# Substitutions in a minibinder against a Dabb family protein

The target was a Dabb family protein from Propionibacteriaceae.

Target sequence: MIKHIVAWTFSDGIESEGATVTKSDAGRRVIELLSACADLPGVTAFKLTRPQEGLEASFDLLLESEFTDVDALRAYASHPLHQRAGAFIATVKTGRWAFDYEL

Starting minibinder: GLSREEFREGMLELRDEAAARIESPQKREAVANALEYAAENAYGGFYEMVELVFGFWLSREERERIREAWERIRRRLERLARNR

Predicted complex (target, then binder):
């Protein structure tokens, strides 16, 4: 079992088709795209959490995921559904931190 | 189809061509970041990327121009590959 923990920060004041969107809006889109990956083979847990009112948060989005093994994690990372999410994340992120560990 | 190396080359060429056509610095950087991601990760879903990723950043007309540019670059690279 492999835990895959990722945190991101996002740009604010994003100009999108003549409108200004917030980092919260960018995060919502990232959640939409990443959530498509939750049912991929070998994914055993997949939780996306945004900052919650009244609680401390140093990041704009947290992924807590779990995989059957390293091969399942690698297949997830290279899956087209993940790649389209990664391409979008690349356009809106200002930081990314990841930590993988074996259970 | 294109090899992984030819696809990477094509994505980076498209990035450079798109930079000349996109006036907004923020949009230009976003598109460049997505195309660099595709180049490094062997992304095979370019048309999905145009709709899902560039639809957030670019007008329909801008997306059309990028799609047309990619088709031109891709056809040239495929032609060169066949002539080897």
């Amino acid at each position: 079992m492999i835990k895959h923990i990722v945190a991101w920060t996002f740009s604010d004041g994003i100009e999108s088709e003549g409108a200004t969107v917030t980092k919260s809006d960018a995060g919502r889109r990232v959640i939409e795209l990443l959530s498509a990956c939750a049912d991929l083979p070998g994914v055993t847990a997949f939780k996306l959490t945004r900052p919650q009112e009244g609680l401390e948060a140093s990041f704009d989005l947290l992924l807590e995921s779990e995989f059957t093994d390293v091969d399942a994690l690698r297949a997830y990372a290279s899956h087209p559904l993940h790649q389209r999410a990664g391409a979008f994340i690349a356009t809106v992120k200002t930081g990314r931190w990841a930590f993988d560990y074996e259970l | 189809g294109l090899s992984r190396e030819e696809f990477r080359e094509g994505m980076l060429e498209l990035r450079d061509e798109a930079a000349a056509r996109i006036e907004s610095p923020q949009k230009r950087e976003a598109v460049a970041n997505a195309l660099e991601y595709a180049a490094e990760n062997a992304y095979g879903g370019f048309y999905e990327m145009v709709e899902l990723v560039f639809g957030f950043w670019l007008s329909r007309e801008e997306r059309e121009r990028i799609r047309e540019a990619w088709e031109r670059i891709r056809r040239r690279l495929e032609r060169l590959a066949r002539n080897r």

All structures and effects described here were computed, and none has been confirmed by experiment.

## Design 1: A38V

A38, on the binder's second helix, had no consistent contact with the target. The predicted effect of valine was negative, so the starting design stayed. V38 only grazed target A87, while binder M49 lost that residue and Y43 came off target Q83 and R84. The branched side chain may have nudged its neighbours out of place.

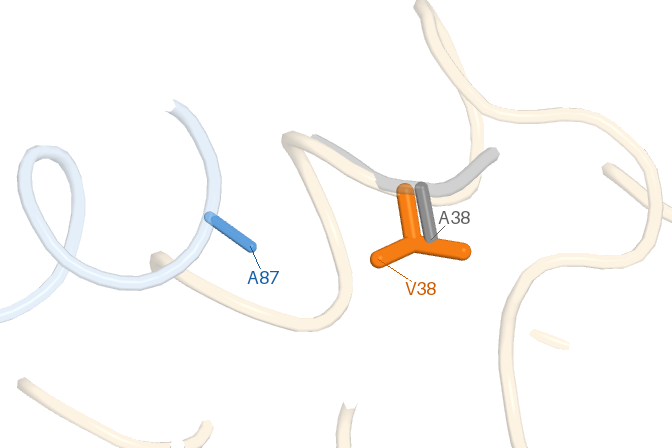
A38V beside target A87, with the old side chain gray, the new one orange and the target blue. Only one of the repeated predictions is pictured each time, with dashes for its possible hydrogen bonds; some don't hold up in repeat predictions, and the text doesn't count them.

## Design 2: N33F+A34L

On helix 2, N33 lay against target A90 and hydrogen-bonded to its backbone, while A34 brushed target A87 and T91. The pair was predicted to be strongly deleterious and was dropped. No reliable binding arrangement emerged. Larger side chains probably crowded the closely apposed helices, although neither substitution was tested alone.

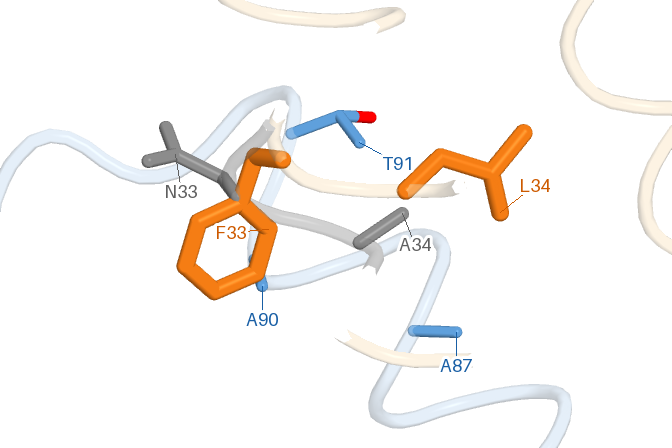
N33F+A34L with target A87, A90 and T91.

## Design 3: M49A

M49, on helix 3, rested against target A87. Alanine was predicted to be beneficial, and this became the best design so far. A49 sat against target R84 instead. Binder A42 and the G45 backbone engaged target Q83, and binder K27 reached target S16. In exchange, binder Q26 left target I14, Y43 left Q83, and N33 lost its hydrogen bond. Removing the long side chain seems to have let the binder settle differently along the target helix.

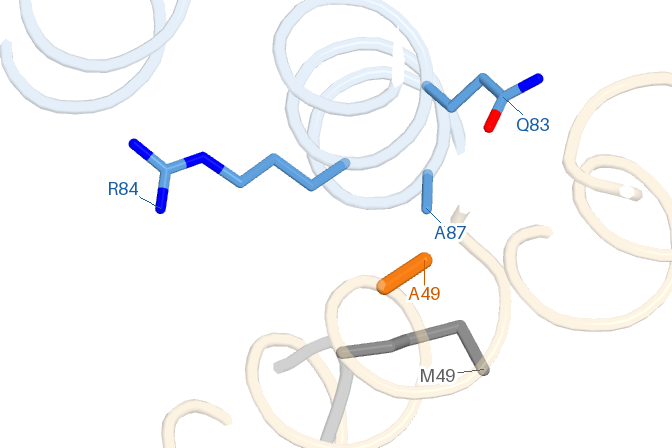
M49A with target Q83, R84 and A87.

## Design 4: A34G+L52V

With M49A in place, binder A34 lightly touched target A87, A90 and T91, and L52 on helix 3 contacted target L33 and R84. The predicted effect was positive, and both substitutions joined M49A in the best design so far. G34 kept the same light contacts, while V52 retained leucine's partners and added target F88. Binder F56 gained target R29, and N33 slipped off target A90. Smaller residues may have allowed a closer fit, but the credit could not be divided between them.

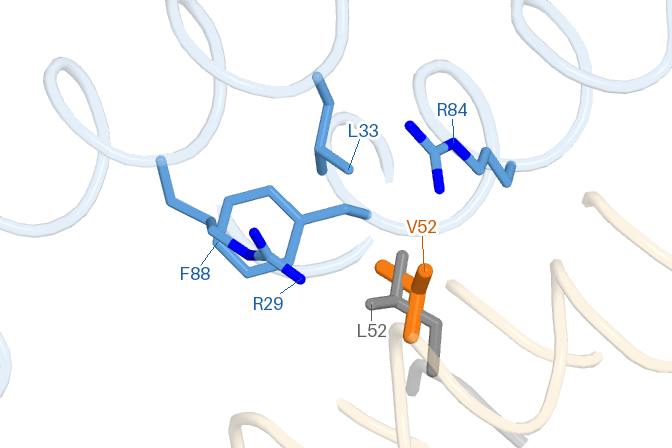
L52V among target R29, L33, R84 and F88.

## Design 5: Y37V

Y37, on helix 2, lay across target G86, A87 and A90. Valine had a large negative predicted effect and was not kept. The binder could no longer be placed with confidence. Those small target residues probably offered a flat patch that an aromatic ring could cover and a short, branched side chain could not.

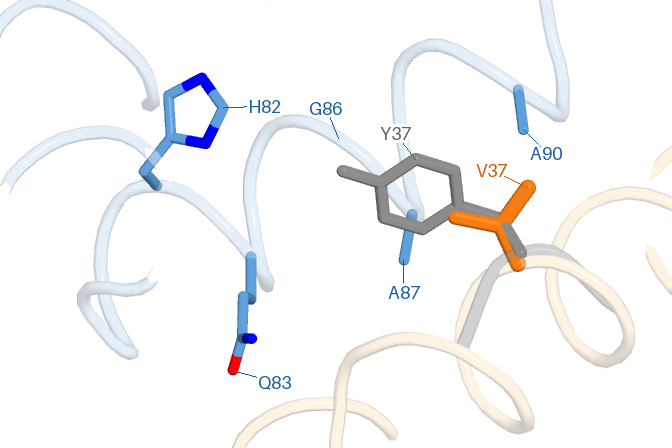
Y37V with target H82, Q83, G86, A87 and A90.

## Design 6: A30M+E48L

A30 on helix 2 sat against target T91, and E48 on helix 3 just reached target R84. Together the substitutions were predicted to be highly deleterious, and they were discarded. The complex was too uncertain to read contacts from. Methionine may have been too large, or leucine may have removed a useful attraction to the arginine.

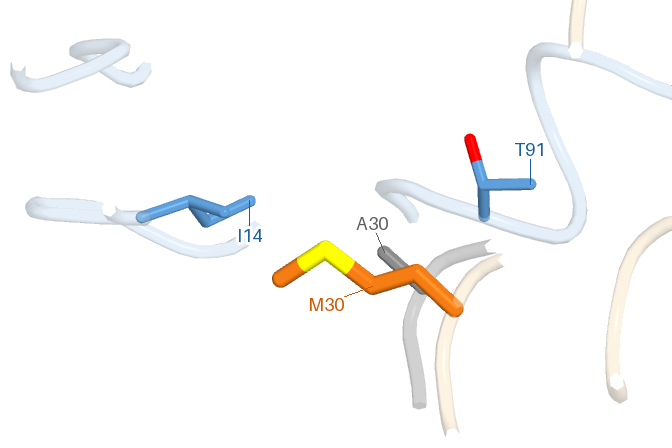
A30M near target I14 and T91.

## Design 7: G45S

G45, in the loop between binder helices 2 and 3, made a backbone hydrogen bond to target Q83. The predicted effect was strongly negative, so glycine stayed. S45 touched target P80 in place of that bond, and binder A42 lost Q83 while Y37 picked it up. The loop may have needed glycine's small size or backbone freedom.

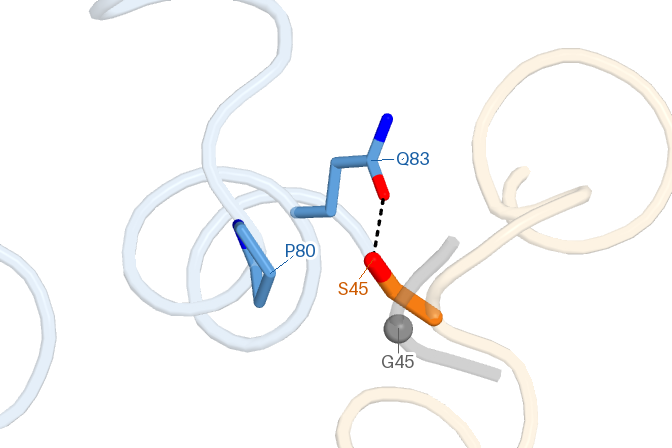
G45S with target P80 and Q83.

## Design 8: A30R

Binder A30, whose methyl group met target T91, was now changed alone. Arginine was predicted to be markedly deleterious and was not carried forward. R30 kept T91, reached target I14 and hydrogen-bonded to target S11, while binder K27 lost target S16. These contacts did not readily explain the drop, though confining a long, charged side chain may have cost more than it returned.

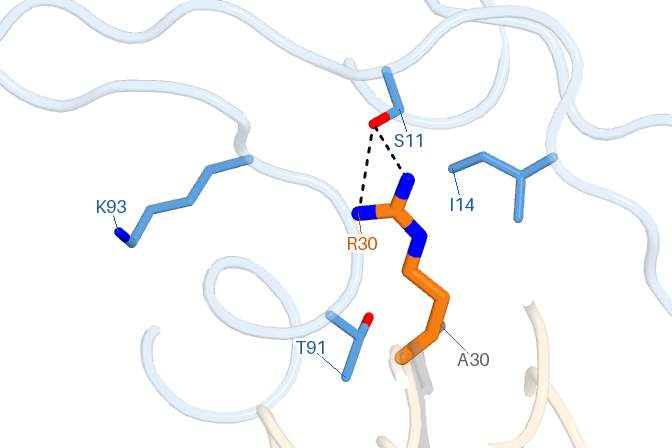
A30R with target S11, I14, T91 and K93.

## Design 9: N41S

N41, at the end of helix 2, used its backbone to hydrogen-bond to target Q83. For serine the predicted effect was large and negative, leaving the best design so far unchanged. The bond survived, and binder Y37 gained contact with Q83, so the interface offered no clear explanation. Asparagine may have helped shape the turn out of the helix.

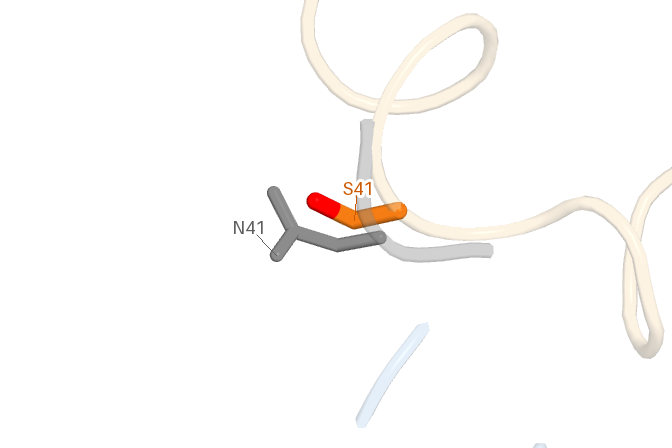
N41S, with no target residue near enough to be drawn.

## Design 10: W57F

W57, on helix 3, nestled against target I14, V21 and T91 and hydrogen-bonded to the threonine. Phenylalanine was predicted to be strongly deleterious, and tryptophan was retained. F57 still touched I14 and T91 but lost V21 and the bond. Binder Q26, K27 and G45 also lost polar contacts, despite gains at Y37, V52 and F56. Both the breadth of the indole and its NH donor probably mattered.

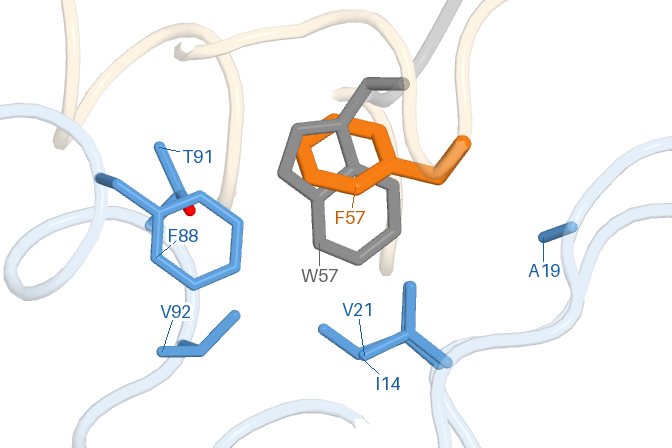
W57F with target I14, A19, V21, F88, T91 and V92.

## Design 11: Y37L+E62Y

Binder Y37 covered target G86, A87 and A90, while E62 on helix 4 lay near the similarly charged target E17. The pair had a strongly negative predicted effect and was set aside. No dependable model of the complex resulted. Loss of the ring at 37 was a plausible cause, as with valine, but E62Y could also have contributed.

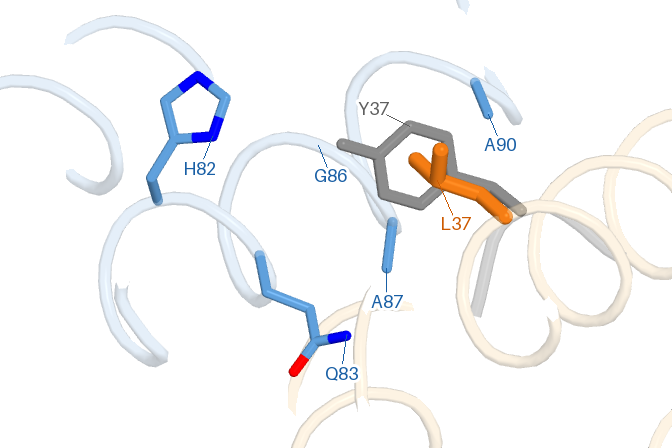
Y37L with target H82, Q83, G86, A87 and A90.

## Design 12: F56M

F56, on helix 3, leaned on target V21, R29 and F88. Methionine was predicted to be highly deleterious, so phenylalanine remained. M56 held V21 and F88 but lost R29; binder K27 also left target S16, and G45 lost its bond to target Q83. A flexible hydrophobic chain apparently could not stand in for a broad, rigid ring.

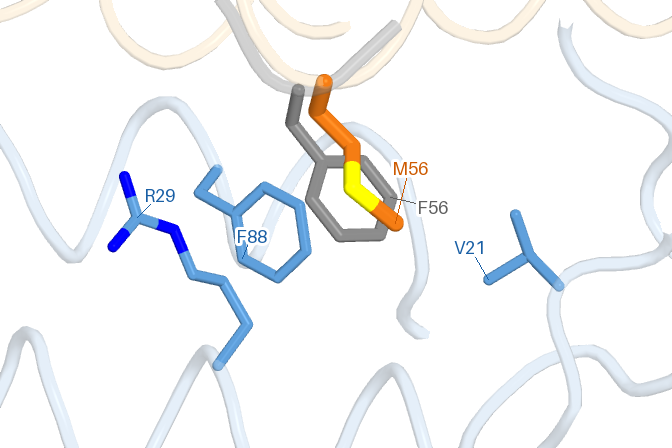
F56M with target V21, R29 and F88.

## Design 13: N41Q+E62Y

The backbone of binder N41 bonded to target Q83, and binder E62 sat close to target E17. The predicted effect was sharply negative, and neither substitution was kept. Q41 preserved the bond, and Y62 found no lasting partner. Binder Y37 and W57 gained target Q83 and V92, respectively, but Q26 lost its hydrogen bond to the target E15 backbone. That loss may have mattered, though it could not be assigned to either substitution.

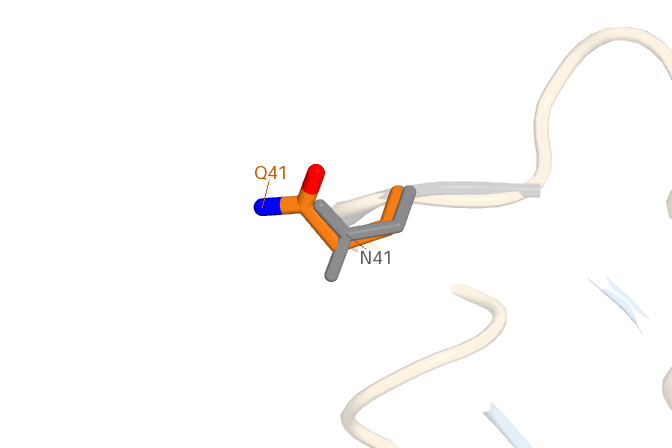
N41Q, with no target residue within drawing distance.

## Design 14: E62S

This substitution removed only the binder's negative charge near target E17. It was predicted to be strongly deleterious, and glutamate stayed. S62 made no persistent target contact. Binder Y37 and W57 again gained target Q83 and V92, while G45 lost its bond to Q83. Relieving repulsion would ordinarily be expected to help, so glutamate may have had another role, perhaps in supporting the binder's own fold.

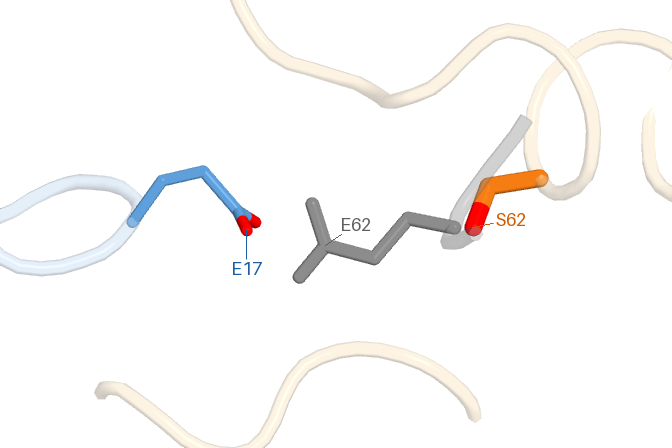
E62S with target E17.

## Design 15: G34N+E48K

Binder G34 skimmed target A87, A90 and T91, and binder E48 lay at the edge of target R84. A large negative effect was predicted, and the pair was dropped. The binder's placement became uncertain. Asparagine may have crowded the helices, or lysine may have repelled the arginine; the two possibilities were not separated.

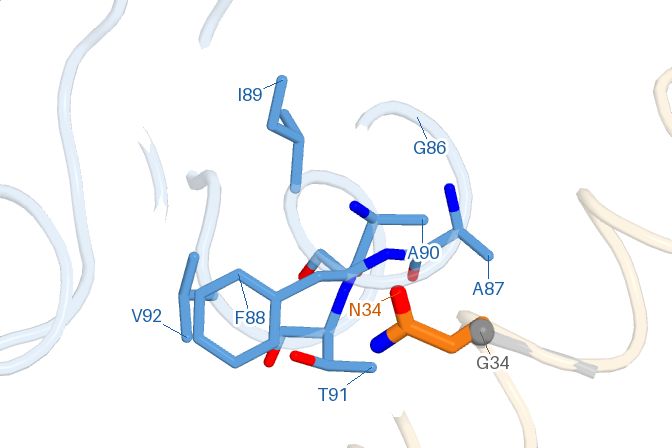
G34N laid onto the earlier design's pose, with target residues G86 through V92.

## Design 16: G45Y

Tyrosine replaced the binder loop glycine whose backbone bonded to target Q83. It was predicted to be highly deleterious and was not adopted. Like serine, Y45 met target P80 and gave up the bond. Binder A42 again lost Q83 and K27 lost target S16, although Y37 now touched and hydrogen-bonded to Q83. Similar results from a small and a large side chain suggested that the loop needed glycine itself.

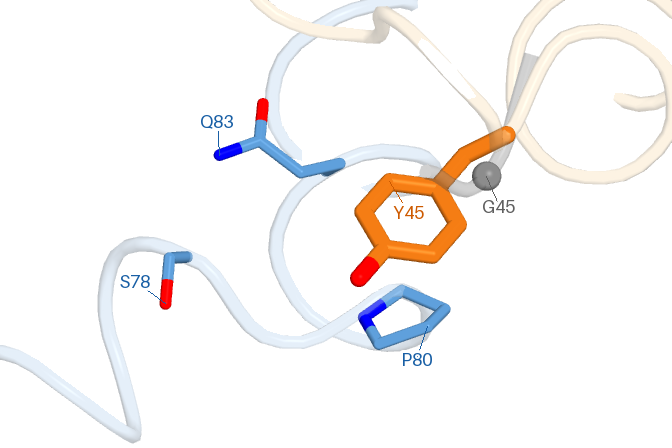
G45Y with target S78, P80 and Q83.

## What the predictions favored

The best design overall was design 4, carrying A34G+M49A+L52V, whose combined predicted effect relative to the start was strongly positive.

Final sequence: GLSREEFREGMLELRDEAAARIESPQKREAVANGLEYAAENAYGGFYEAVEVVFGFWLSREERERIREAWERIRRRLERLARNR

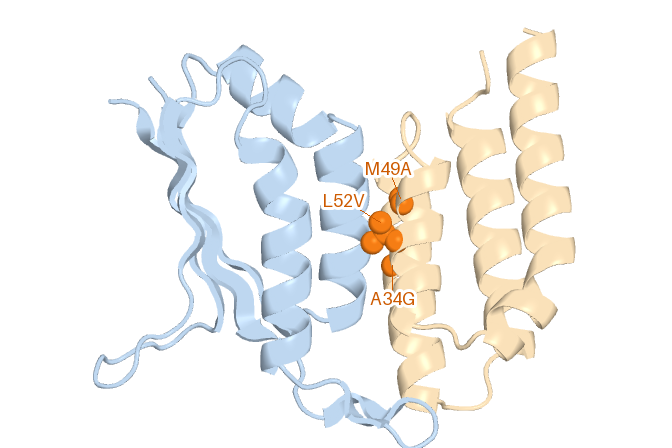
The final complex, with the target pale blue, the binder pale orange and side chains that differ from the start as orange spheres.

The predictions favored aromatic anchors surrounded by small residues. Binder Y37 covered target G86, A87 and A90; F56 met target V21, R29 and F88; and W57 joined target I14, V21 and T91, hydrogen-bonding to the last. Every design that shrank one of these rings or removed it fared much worse. Around them, the preferred binder had compact side chains: A30, G34, A49, V52 and the untested V53.

At the polar edges, binder N41 and G45 held target Q83 through their backbones, while S24, Q26 and K27 engaged target E15 to E17. The predictions favored keeping N41, G45 and even E62, despite its like-charged neighbour. They disfavored designs that added bulk at binder positions 30, 34, 38 or 45, and extra contacts alone were a poor guide: binder Y37 regained target Q83 in several designs, all predicted to be strongly deleterious.